# Reading a minibinder interface against SFH13

The target is the CRAL-TRIO domain of the Arabidopsis thaliana phosphatidylinositol/phosphatidylcholine transfer protein SFH13.

Target sequence: ELEEVLQYYPQGYHGVDKEGRPVYIERLGKAHPSKLMRITTIDRYLKYHVQEFERALQEKFPACSIAAKRRICSTTTILDVQGLGIKNFTPTAANLVAAMSKIDNSYYPETLHRMYIVNAGTGFKKMLWPAAQKFLDAKTIAKIHVLEPKSLFKLHEVIDSSQLPEFLGGSCSCFG

Starting minibinder sequence: GVSKKEKKELKKEIKRLKKVAKILKPIIKELRKNGKNNRRLVKYAIQYPFVKFEIKELKEQLNA

Predicted starting complex, target first:
């Protein structure tokens, strides 16, 4: 079931950045909420969401901390918005987002070190991102870097190309 | 210039997106209070404005 979930909402940990932090990749524009809700329920998906976070706390962050010889308790996140459009916004998707947001806001501490929003078109960068910033604090905004498709190579400044999948301009032949 | 079939499809999409906006609006209120949350903050913050922009664009097409 998890493999099918990831087909319809591709996301997960993949590689580490140059400072040893785990990299989380989410392909928001490739999500298929209607298909996702045919193979799972909101309750089951929330269990996967919680289990993933708990595994990161108990396994991934400690392992990264040992390798880096300092405390690692945050991620470098890549949000790929290629393909994001009106079809990605359904009541089904919104209900899932609302449920996840409630859990994240109530139970989980801040884990974001830095985010790259990639494959952002001009409309995203000039209109959508400024509007969204109104709902975020300055500390969070400072962590967010919006990259147009032509600037995708800038990921290599913080994540070695061997740690990135090919669809993000890397050399890893991994799935994803 | 917009056909009757196209108008029906536009109205259907606007209605759907208005439902989405209603569901997303409470999330935005919570983000203003707790906007220092995890790696999902940005996708929570962009969805409501995106839906509002799309509704505006569809309404403009409906009246073109």
């Amino acid at each position: 079931e998890l493999e099918e979930v990831l087909q319809y909402y591709p996301q997960g940990y993949h590689g580490v950045d140059k400072e040893g932090r785990p990299v989380y990749i989410e392909r928001l524009g490739k999500a298929h909420p209607s298909k996702l809700m045919r193979i799972t329920t909101i309750d089951r998906y929330l269990k996967y969401h919680v289990q993933e976070f708990e595994r990161a706390l108990q396994e991934k962050f400690p392992a990264c901390s040992i390798a880096a010889k300092r405390r690692i308790c945050s991620t470098t996140t890549i949000l790929d918005v290629q393909g994001l459009g009106i079809k990605n916004f359904t009541p089904t998707a919104a209900n899932l987002v609302a449920a996840m947001s409630k859990i994240d806001n109530s139970y989980y501490p801040e884990t974001l070190h830095r985010m790259y929003i990639v494959n952002a078109g001009t409309g995203f960068k000039k209109m959508l991102w400024p509007a969204a910033q109104k709902f975020l604090d300055a500390k969070t905004i400072a962590k967010i870097h919006v990259l147009e498709p032509k600037s995708l190579f800038k990921l290599h400044e913080v994540i070695d190309s061997s740690q990135l999948p090919e669809f993000l301009g890397g050399s890893c032949s991994c799935f994803g | 210039g917009v056909s009757k079939k196209e108008k029906k499809e536009l109205k259907k999409e606007i209605k759907r997106l208005k439902k989405v906006a209603k569901i997303l609006k409470p999330i935005i209120k919570e983000l203003r209070k707790n906007g220092k949350n995890n790696r999902r903050l940005v996708k929570y913050a962009i969805q409501y404005p995106f839906v509002k922009f799309e509704i505006k664009e569809l309404k403009e097409q409906l009246n073109a």

Every structure and every effect on binding described here comes from computation, not experiment.

## 1. Position 39

Consider R to F at binder position 39, which is predicted to leave binding about the same. In the second helix, R39 rests against target Y24 and T77 and forms a salt bridge with target E52. Phenylalanine keeps the first two contacts and adds target M115, but cannot pair with a charge. Added nonpolar contact may offset the lost bridge. The starting design remains the parent, the best so far.

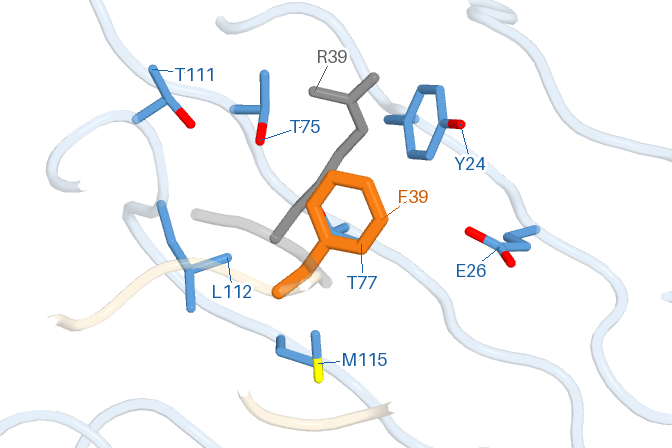
R to F at position 39, with the old side chain gray, the new one orange, and target residues including Y24, T77 and M115 blue. Dashes in these pictures mark polar contacts in a single prediction; the text follows the consensus of the predictions, so the two can differ.

## 2. Positions 23 and 39

The design with I to M at position 23 and R to F at position 39, set against the parent, is predicted to be an equivalent binder. In the first helix, M23 keeps target P91 and A94 but loses N95. Binder F39 again gives up its salt bridge, this time reaching target L112 as well as M115. Neither mutation is kept.

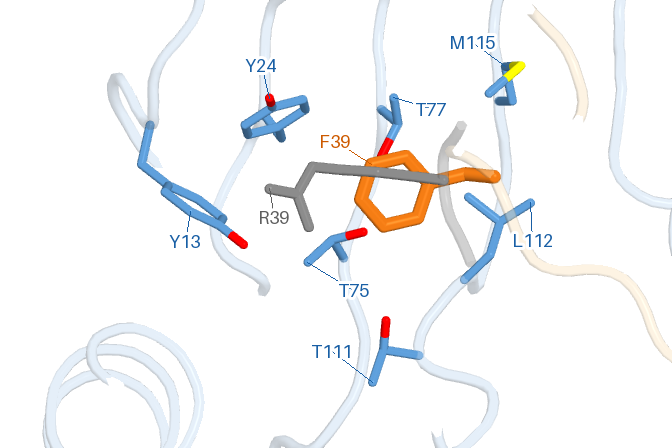
R to F at position 39, beside target Y24, T77, L112 and M115.

## 3. Positions 47 and 49

Per the model, Q to M at position 47 with P to V at position 49 probably enhances recognition of the target. Binder M47 stays against target F89 and exchanges target V97 for L28. Binder V49 keeps proline's contacts with target A131 and F135 and adds L128 and A132.

Methionine plausibly suits these nonpolar neighbors better than an amide does, and replacing proline restores a backbone hydrogen-bond donor within the second helix. Their contributions cannot be separated. This design becomes the parent.

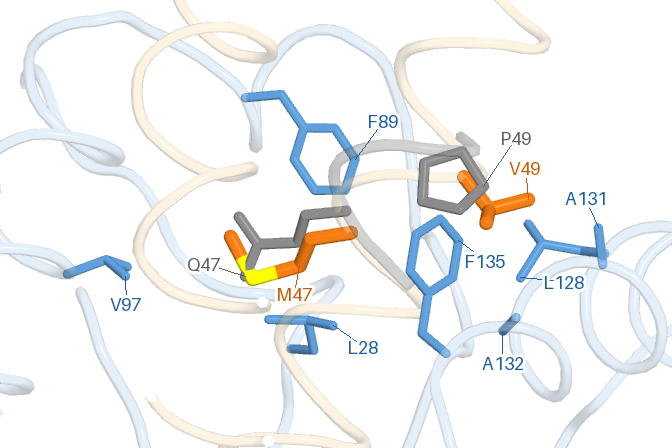
Q to M at position 47 and P to V at position 49, among target L28, F89, L128, A132 and F135.

## 4. Positions 48 and 49

Consider Y to W at position 48 with V to L at position 49, which tends to leave modelled binding alone. Binder W48 meets target F135 as tyrosine does, and binder L49 touches the same residues as valine. The extra bulk finds no new partners, and the parent stays.

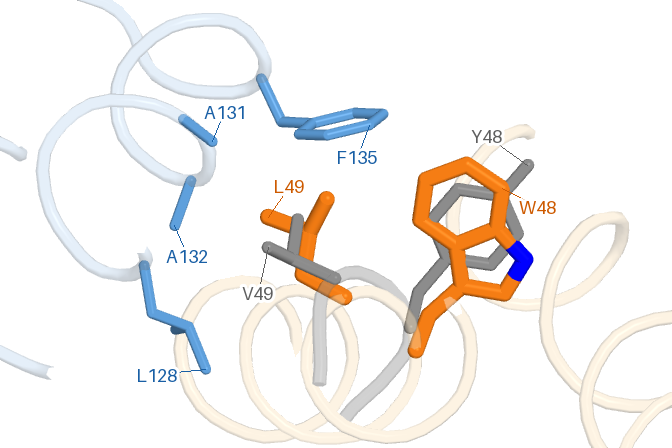
Y to W at position 48 and V to L at position 49, with target L128, A131, A132 and F135.

## 5. Positions 38 and 48

The design with N to H at position 38 and Y to F at position 48 is expected to bind about as well as the parent. Binder N38 hydrogen-bonds with target E110 and T140, whereas histidine leaves both for target L112. Binder F48 still meets target F135, suggesting that the tyrosine hydroxyl is dispensable. Both mutations are dropped.

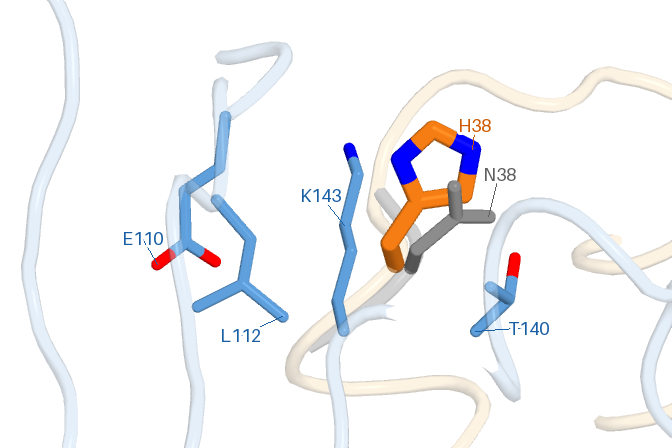
N to H at position 38, near target E110, L112 and T140.

## 6. Position 50

Per the model, F to M at position 50 probably enhances recognition slightly. Both side chains reach from the second helix to target L84, G85, F89 and L128, so the contacts do not explain the gain. Flexible methionine may fit this nonpolar patch more comfortably than a rigid ring. M50 is carried forward.

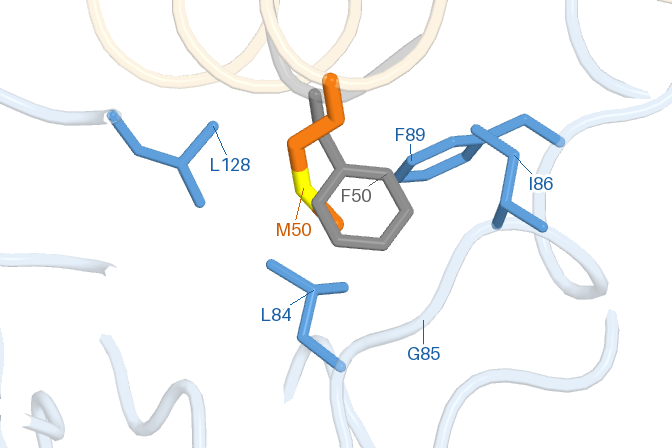
F to M at position 50, among target L84, G85, F89 and L128.

## 7. Positions 49 and 54

Consider V to S at position 49 with E to L at position 54, which leaves predicted binding much as it is. Serine loses target L128, A131 and F135 but hydrogen-bonds to the backbone of target A132. Binder L54 keeps target I86 and adds F89. A loss at one site may cancel a gain at the other. The parent is retained.

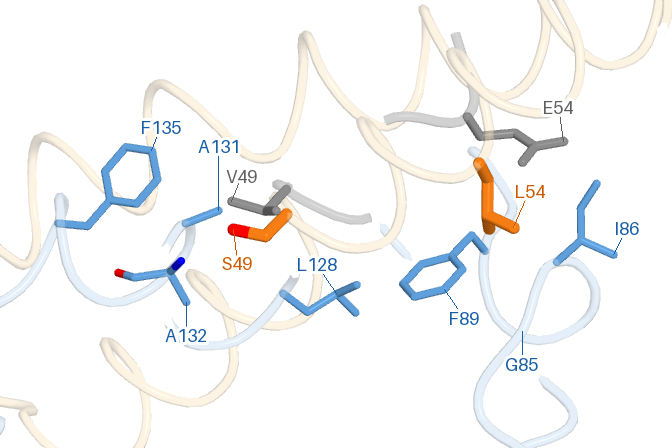
V to S at position 49 and E to L at position 54, with target I86, F89, A132 and F135.

## 8. Positions 16 and 36

Set against the parent, the design with R to E at position 16 and K to R at position 36 is computed to be equivalent. Binder E16 loses arginine's hydrogen bond to the target F89 backbone and only grazes target P91. In the binder's loop, R36 adds target P109 and retains a bond with target E110 that uses only backbone atoms. Neither mutation goes forward.

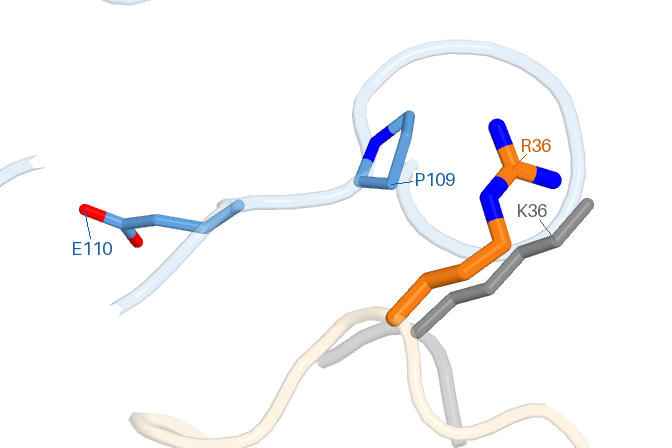
K to R at position 36, beside target P109 and E110.

## 9. Positions 32 and 54

Per the model, R to I at position 32 with E to L at position 54 probably leaves recognition intact. Binder R32 touches target L136, while isoleucine touches F135 instead. Binder L54 again spans target I86 and F89. Replacing these charges with nonpolar groups brings no clear benefit, so the parent stays.

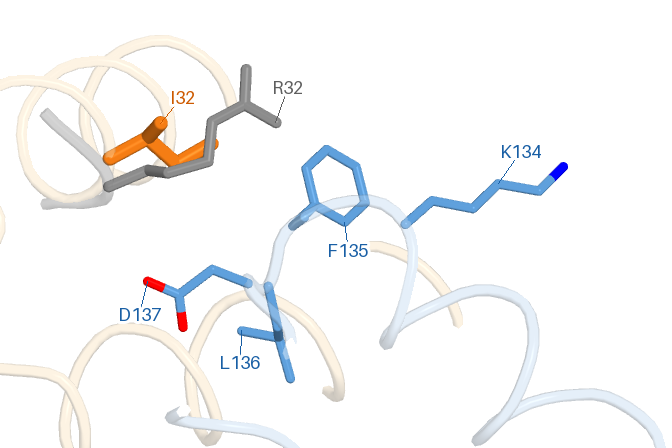
R to I at position 32, near target F135 and L136.

## 10. Positions 23 and 49

Consider I to Q at position 23 with V to L at position 49, which is predicted to worsen binding. Binder Q23 keeps target A94 and gains a hydrogen bond to target N95, while binder L49 loses target L128. Elsewhere, binder R39 loses a salt bridge with target E26.

Because design 4 tolerates L49, suspicion falls on glutamine, whose new bond may not repay the cost of shedding water. However, leucine sits differently here and could share the blame. The parent is kept.

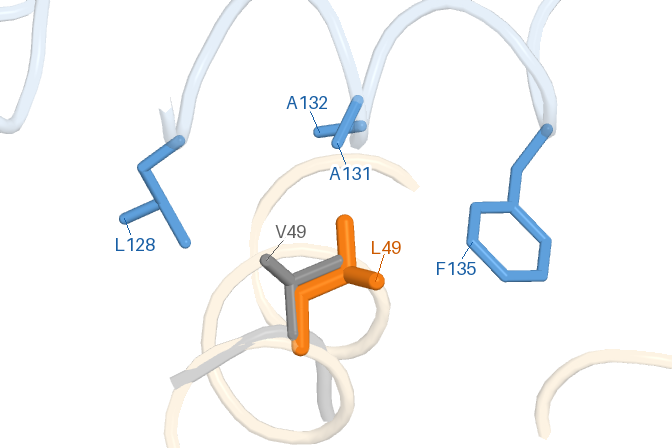
V to L at position 49, with target L128, A131, A132 and F135.

## 11. Positions 38 and 54

The design with N to K at position 38 and E to F at position 54 is predicted to be a slightly stronger binder than the parent. Lysine trades asparagine's hydrogen bonds with target E110 and T140 for contact with target L112 and a salt bridge to target D137. Phenylalanine covers target G85, I86 and F89, where glutamate meets only I86. Charge pairing, broader nonpolar coverage or both may help. This design becomes the parent.

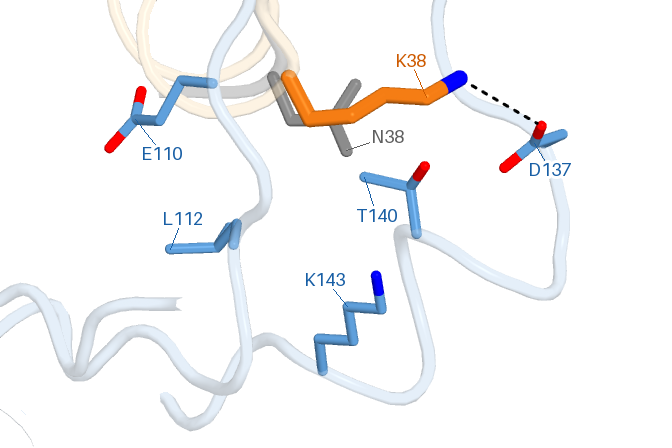
N to K at position 38, among target E110, L112, D137 and T140.

## 12. Positions 39 and 54

Per the model, R to M at position 39 with F to L at position 54 probably leaves recognition unchanged. Methionine keeps only target M115, giving up target Y24, T77 and a salt bridge with E110. Leucine loses target G85 but holds I86 and F89. Apparently neither the charge nor the ring is essential, though the parent stays.

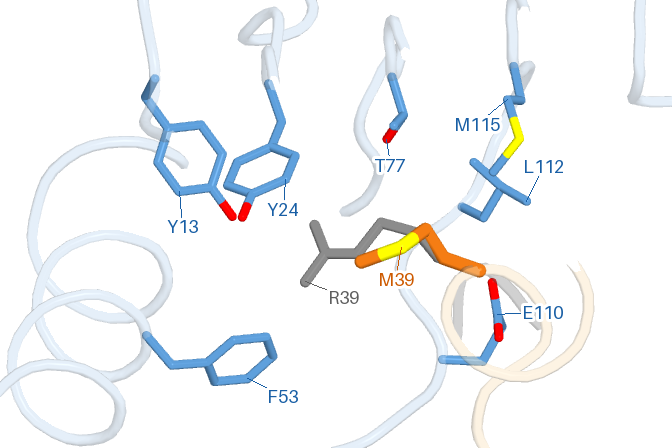
R to M at position 39, near target Y24, T77, E110 and M115.

## 13. Positions 16 and 58

Consider R to E at position 16 with L to Y at position 58, which has little effect on computed binding. Binder E16 touches target P91 but again lacks the bond to the target F89 backbone, suggesting that this bond matters little. Tyrosine, like leucine, rests on target I86. Neither mutation is kept.

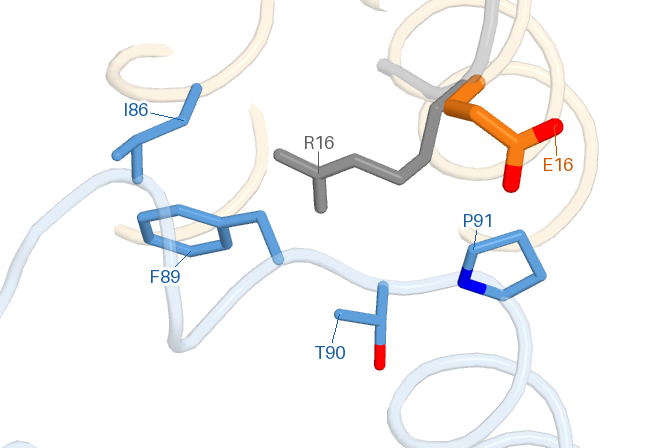
R to E at position 16, beside target F89 and P91.

## 14. Position 27

The design with I to M at position 27 is expected to bind much like the parent. Both side chains lie in the first helix against target V97 and A98, a surface that seems to accept either nonpolar shape. The parent stands.

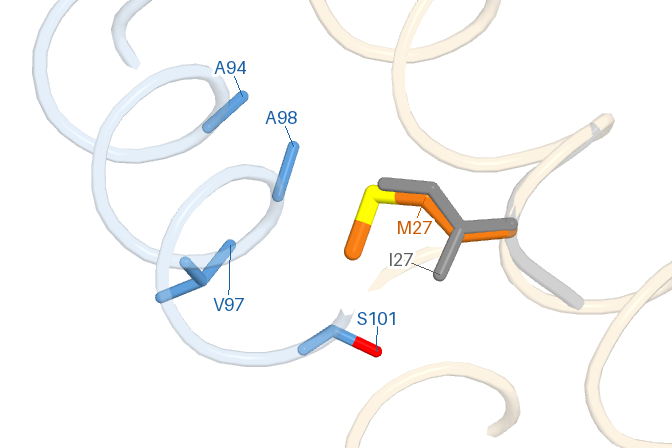
I to M at position 27, with target A94, V97, A98 and S101.

## What the target wants

The best overall is design 11, which differs from the start by K38, M47, V49, M50 and F54. It is predicted to bind far better than the starting design, with moderate confidence in the modelled interface.

Final sequence: GVSKKEKKELKKEIKRLKKVAKILKPIIKELRKNGKNKRRLVKYAIMYVMVKFFIKELKEQLNA

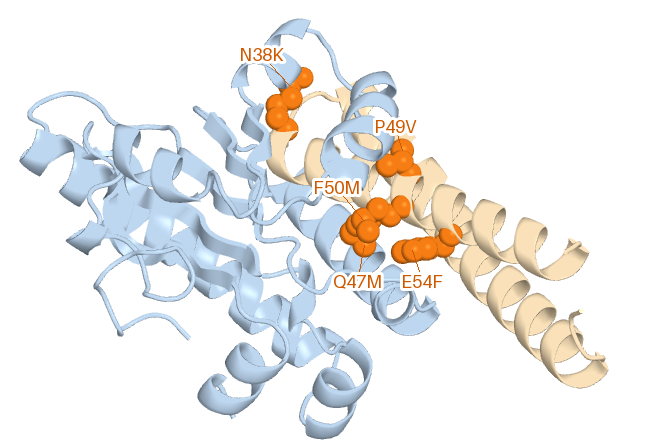
The final complex, with the target pale blue, the binder pale orange, and side chains that differ from the start as orange spheres.

The predictions favor a largely nonpolar second helix as the core of the interface. Binder M47, M50 and F54 gather around target F89, while binder V49 meets target L128, A131 and A132. Near the start of that helix, they favor lysine at position 38, facing target D137. Only M50 shows its benefit alone; the others arrive in pairs. Binder V42, K43 and I46 also make extensive contact but are untested.

Binder positions 16, 27, 32, 36, 39, 48 and 58 tolerate the replacements tried, and extra bulk alone offers little. The predictions disfavor restoring Q47 with P49, or combining a polar Q23 with L49, so the safer choices are a nonpolar residue at position 23 and a second helix free of proline.